Side-chain changes in a nanobody against a Cicadellinae EF-hand protein

Target, an EF-hand domain-containing protein from Cicadellinae (possibly one domain of it): MSCAPANLDRPSLTDVNLENLFVAMSKGGDSKADGRTMNQQVAEQWLTKAQVIDKTISQADVSNAFKKTGKSAVNFTDFVKILSDLAGSKKADLHGIKEKLLKVPAP

Starting nanobody: QVQLVESGGRLVQTGGSLRLSCAASGDTFSLLNMGWFRQAPGKEREFVAAIIIVSGRTYYADSVAGRFTISRDNAKNTVALQMNSLKPEDTAIYYCAAQSRSGSPRTYDYWGQGTQVTVSS

The site is mostly helical, running along target Ser12 to Ala24, with target Arg36, Phe76, Thr77 and Leu102 around it. It mixes greasy side chains such as Leu13 and Val16 with polar Glu19 and Asn20. Numbering is sequential along each chain and follows no antibody scheme. All structures and outcomes are computed, so experiments might tell a different story. The starting nanobody is the first lead.

1. Asn33→Gly + Tyr59→Pro gives a large predicted loss. In CDR2, Tyr59 lies against target Asp15 and Val16 and hydrogen-bonds to Glu19, while Asn33 in CDR1 only grazes target Val16 and Asn20. The variant cannot be placed reliably. Proline has neither tyrosine's reach nor its hydroxyl, and glycine may also loosen CDR1.

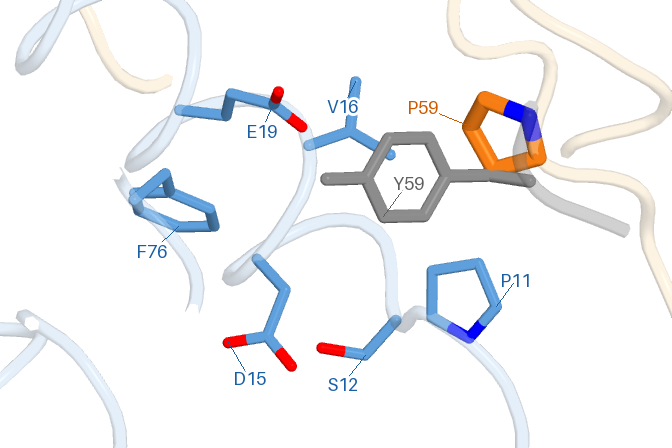
Tyr59→Pro near target Asp15, Val16 and Glu19, with the old side chain gray, the new one orange and target residues blue. In every panel, a dashed line is a polar contact in that particular model; the discussion ignores those that don't recur across predictions.

2. Arg57→His + Arg101→His is predicted to boost binding and becomes the current lead. In CDR2, Arg57 forms a salt bridge with target Glu19 and a hydrogen bond to Thr77; histidine gives these up but hydrogen-bonds to Glu19. In CDR3, Arg101 sits near target Lys27, whereas His101 makes no stable contact. Relief of that charge repulsion is a plausible benefit, though the replacements are not separated.

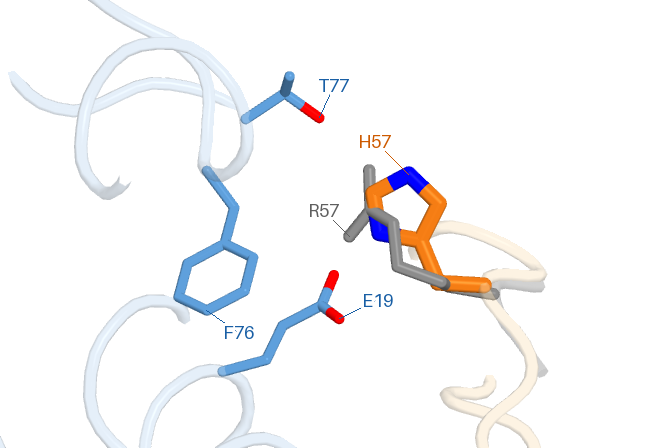
Arg57→His beside target Glu19, Phe76 and Thr77.

3. With Ile52→Asp + Tyr108→Arg, predicted affinity decreases sharply. Ile52 in CDR2 rests against target Glu19, and Tyr108 in CDR3 brushes target Leu13 and Val16. No dependable pose emerges, but both changes look unfavorable: one puts an acid beside an acid, the other a charge beside hydrocarbon.

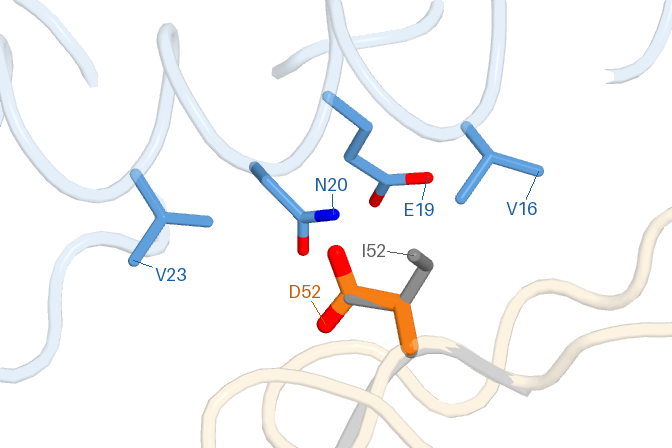
Ile52→Asp, overlaid on the lead's pose, near target Val16, Glu19 and Asn20.

4. Ser55→Asn + Tyr59→Val is far inferior by the score. Both original CDR2 residues hydrogen-bond to target Glu19, and the variant's position is uncertain. Valine cannot make that bond, and asparagine may not fit where the shorter serine does.

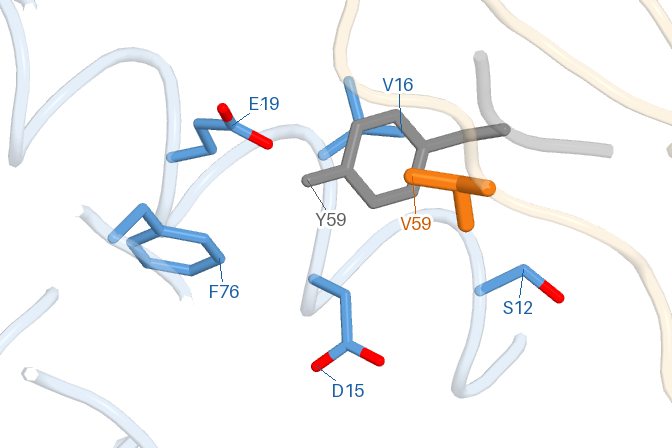
Tyr59→Val with target Asp15, Val16 and Glu19.

5. Val54→Pro + Arg106→Tyr brings a predicted loss. In CDR2, proline keeps valine's contact with target Val23 and its backbone hydrogen bond to Arg36, but no longer nestles against Arg36. In CDR3, Tyr106 still meets target Asn17 and adds Leu102, but forfeits the salt bridge to Glu99. Either sacrifice could account for the decline.

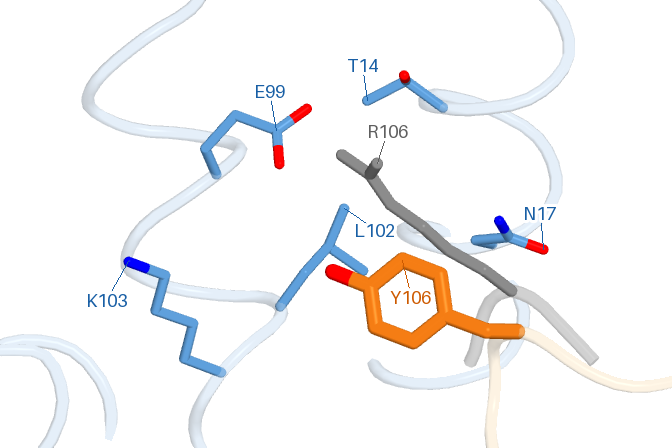
Arg106→Tyr among target Asn17, Glu99 and Leu102.

6. Tyr59→Asp + Tyr108→His is predicted to diminish binding greatly. The model finds no convincing arrangement. Aspartate would replace a ring that covers target Val16 with a negative charge near Asp15 and Glu19, probably a bigger disturbance than altering the light contacts of binder Tyr108.

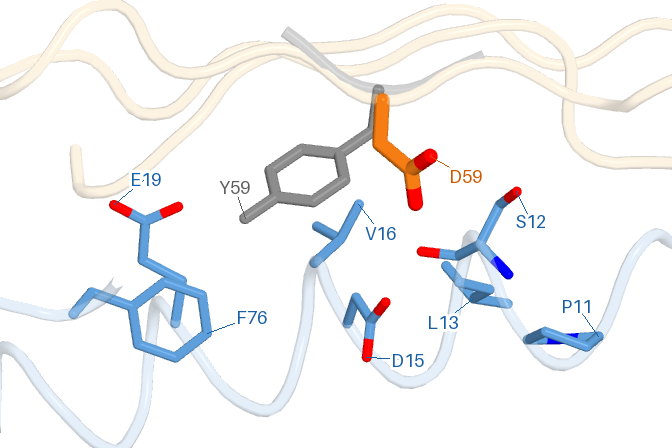
Tyr59→Asp, superposed on the lead's pose, with target Asp15, Val16 and Glu19.

7. For Asn33→Ser + Gly103→Gln, predicted affinity increases, and this variant takes over as the current lead. Asn33 by now hydrogen-bonds to target Asn20 and presses against it; serine keeps the bond with less bulk. Binder position 103 in CDR3 has no lasting contact either way, but nearby His101 now reaches target Ala24. The loops may simply settle better.

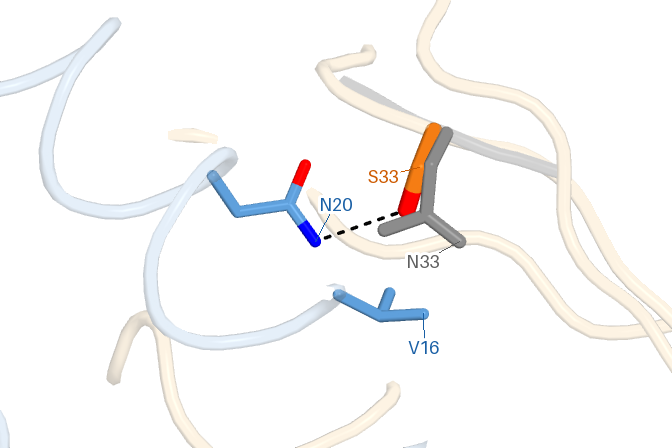
Asn33→Ser next to target Val16 and Asn20.

8. Leu32→Phe + Arg106→Lys leaves predicted binding essentially unchanged, so the lead stays. In CDR1, phenylalanine extends leucine's contact with target Asn20 to Val23 and Ala24, while binder His101 loses Ala24. Lys106 touches target Asn17 and Leu102 but lacks the hydrogen bond that arginine makes to the Leu102 backbone in this lead. Gains and losses may cancel.

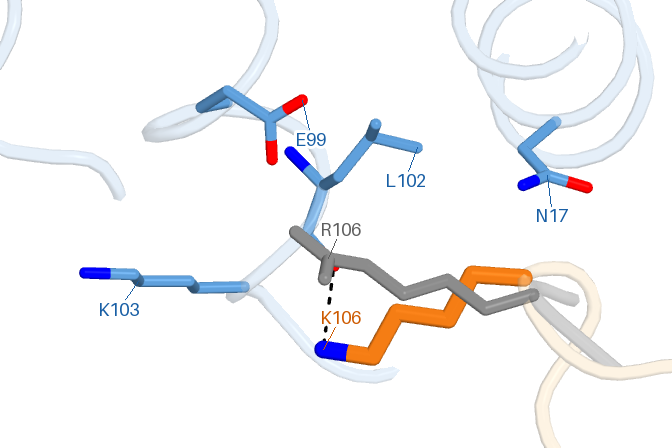
Arg106→Lys near target Asn17, Glu99 and Leu102.

9. A large predicted loss follows Leu32→Ile + Tyr59→Lys. Without a trustworthy pose, the new contacts are unknown. Lysine might seem suited to target Asp15 and Glu19, but it offers no flat ring to cover Val16. Isoleucine's branching could also alter the fit against target Asn20.

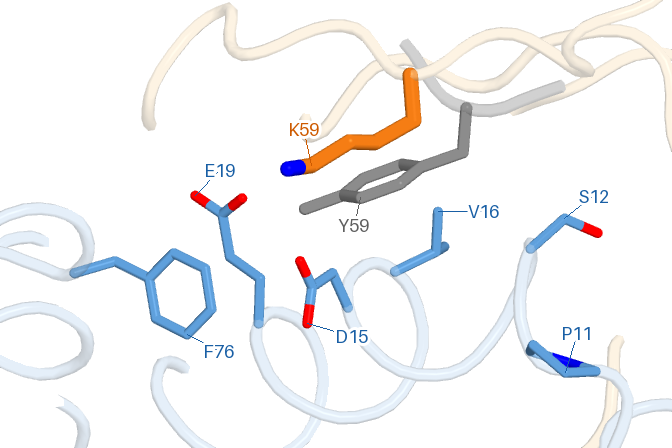
Tyr59→Lys facing target Asp15, Val16 and Glu19.

10. Ser33→Asn + His57→Arg, restoring two starting residues, is inferior by the score. Arg57 regains its salt bridge to target Glu19 and hydrogen bond to Thr77, and touches Phe76; the backbone of binder Tyr60 also bonds to target Ser12. However, Asn33 lacks serine's bond to target Asn20, and binder His101 leaves target Ala24. The restored salt bridge apparently does not compensate.

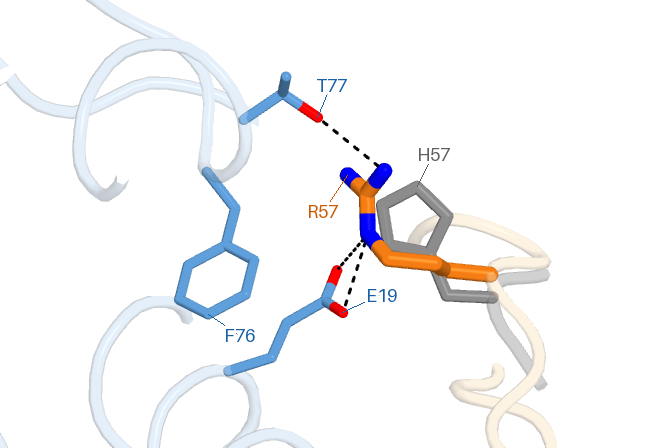
His57→Arg alongside target Glu19, Phe76 and Thr77.

11. Ser33→Gln + Arg106→Pro lowers predicted affinity steeply. Gln33 only skims target Val16 and Asn20, losing the hydrogen bond, and Pro106 meets target Asn17 in place of Leu102. The nanobody shifts, with its Ser102 reaching target Leu21 and its His101 leaving target Ala24. Extra length at 33 or a stiffened CDR3 could be responsible.

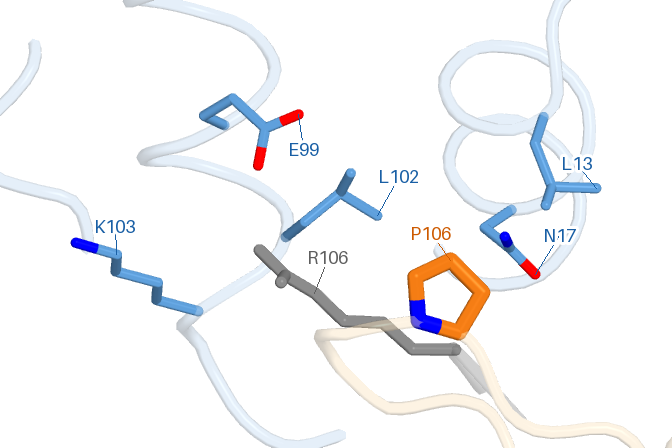
Arg106→Pro with target Asn17, Glu99 and Leu102.

12. Ser33→Gln + Gln99→His also gives a large predicted loss. This time Gln33 does hydrogen-bond to target Asn20, but His99 in CDR3 only leans on it, dropping the bond Gln99 makes. The pose moves: binder Val54, Pro105 and Arg106 find new contacts, while Leu32 and His101 lose theirs. Two bulkier residues may crowd target Asn20.

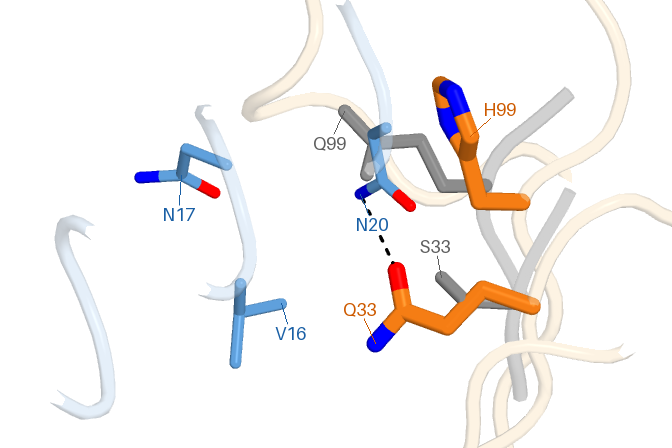
Ser33→Gln + Gln99→His around target Val16, Asn17 and Asn20.

13. Pro105→Gly + Tyr108→Phe, both in CDR3, yields a predicted gain and is carried forward as the current lead. Glycine largely gives up proline's contact with target Leu21. Tyr108 lies on target Leu13 in the preceding lead, whereas phenylalanine settles on Val16, and the backbone of binder Tyr60 bonds to target Ser12. A freer loop or a more hydrophobic ring could explain the gain.

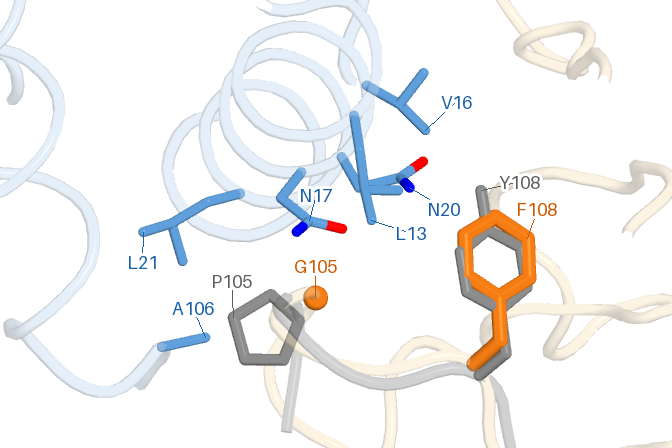
Pro105→Gly + Tyr108→Phe along target Leu13, Val16 and Leu21.

14. His57→Arg + Gly105→Leu comes out about level by the score and is not kept. Arg57 again pairs with target Glu19 and bonds to Thr77. Leu105 meets target Asn20, Leu21 and Ala106, and binder Gln103 forms a backbone bond with that alanine. Yet binder Gln99 loses its hydrogen bonds to target Asn17 and Asn20, which may offset these additions.

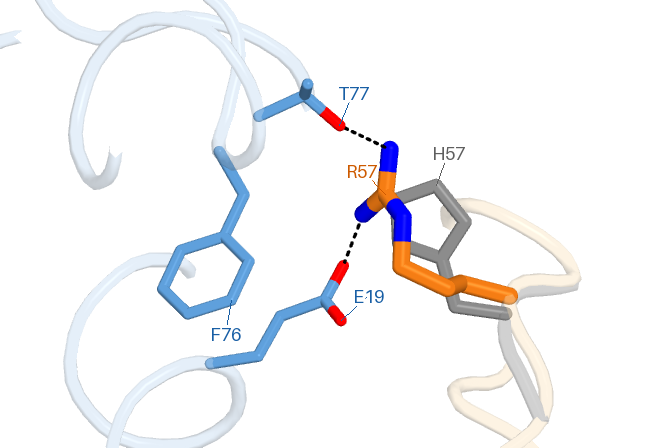
His57→Arg with target Glu19, Phe76 and Thr77.

15. Ile52→Asn + Tyr59→Trp is predicted to diminish binding severely. Asn52 stays against target Glu19 and adds a hydrogen bond to Asn20. Trp59 still covers target Asp15 and Val16 and reaches Phe76, but loses the bond to Glu19. Aromatic bulk may be no substitute for the hydroxyl, although making position 52 polar could also be costly.

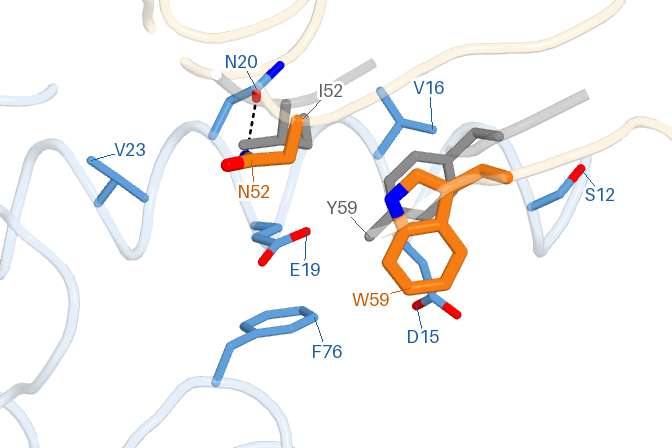
Ile52→Asn + Tyr59→Trp near target Val16, Glu19, Asn20 and Phe76.

16. Predicted affinity decreases greatly with Tyr59→Ile + Ser104→Gly. Ile59 touches target Ser12 and Val16 but neither Asp15 nor Glu19, and the pose shifts, breaking the bond from binder Tyr60 to target Ser12. Ser104 in CDR3 has only glancing contacts with target Leu21 and Ala106 to lose, so the missing tyrosine seems the likelier cause.

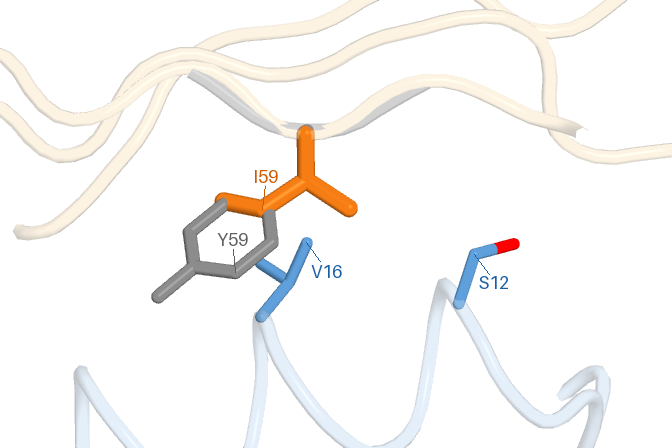
Tyr59→Ile by target Ser12 and Val16, with the earlier binder overlaid on the new pose.

17. Leu32→Glu + His57→Tyr is far inferior by the score. Its placement is too uncertain to interpret. Glutamate puts a charge where leucine rests on target Asn20, and tyrosine may be too large to reproduce histidine's bond to target Glu19.

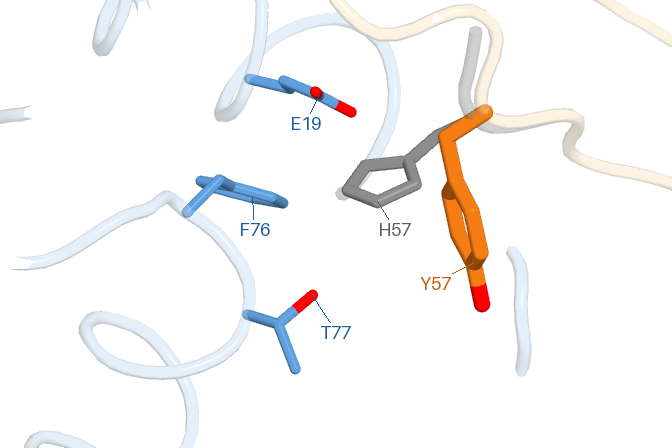
His57→Tyr beside target Glu19, Phe76 and Thr77.

The best design is variant 13, which carries Asn33→Ser + Arg57→His + Arg101→His + Gly103→Gln + Pro105→Gly + Tyr108→Phe. It is far superior to the start by the score, and its interface is modelled with confidence.

Final nanobody: QVQLVESGGRLVQTGGSLRLSCAASGDTFSLLSMGWFRQAPGKEREFVAAIIIVSGHTYYADSVAGRFTISRDNAKNTVALQMNSLKPEDTAIYYCAAQSHSQSGRTFDYWGQGTQVTVSS

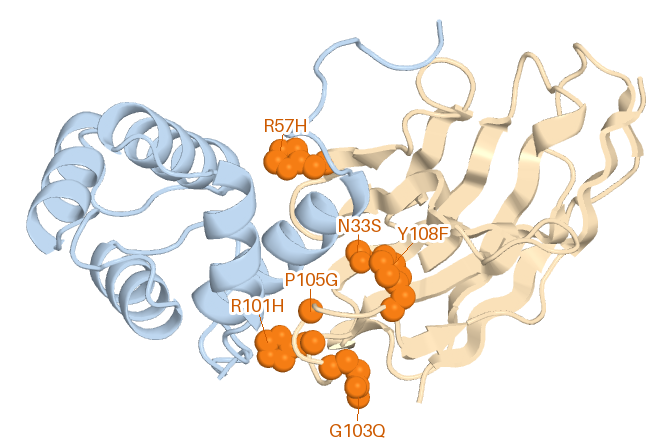
The final complex, with the target pale blue, the binder pale orange and side chains that differ from the start as orange spheres.

The predictions favor a binder that covers the target helix's greasy face and supplies well-placed hydrogen bonds to its polar residues. Target Leu13 and Val16 take hydrophobic side chains, here the framework's Phe37 and Phe47 together with Ala50 and Phe108. Target Glu19 is held by binder Ser55, His57 and Tyr59, with Ile52 alongside. Tyrosine at 59 is the clearest preference: its ring covers target Val16 while its hydroxyl reaches Glu19, and every variant lacking it shows a large predicted loss, though always with a second replacement. Target Asn20 is best served by a small Ser33, a hydrogen-bonding Gln99 and a nonpolar residue at 32. At the edges, binder Val54 meets target Val23 and Arg36, His101 meets target Ala24, and Arg106 meets target Leu102.

The same predictions argue against acids at binder positions 32, 52 and 59, glutamine at 33, and probably a positive charge at 101 near target Lys27. Added contacts, even a salt bridge, bring no predicted gain in variants that give up a hydrogen bond to target Glu19 or Asn20.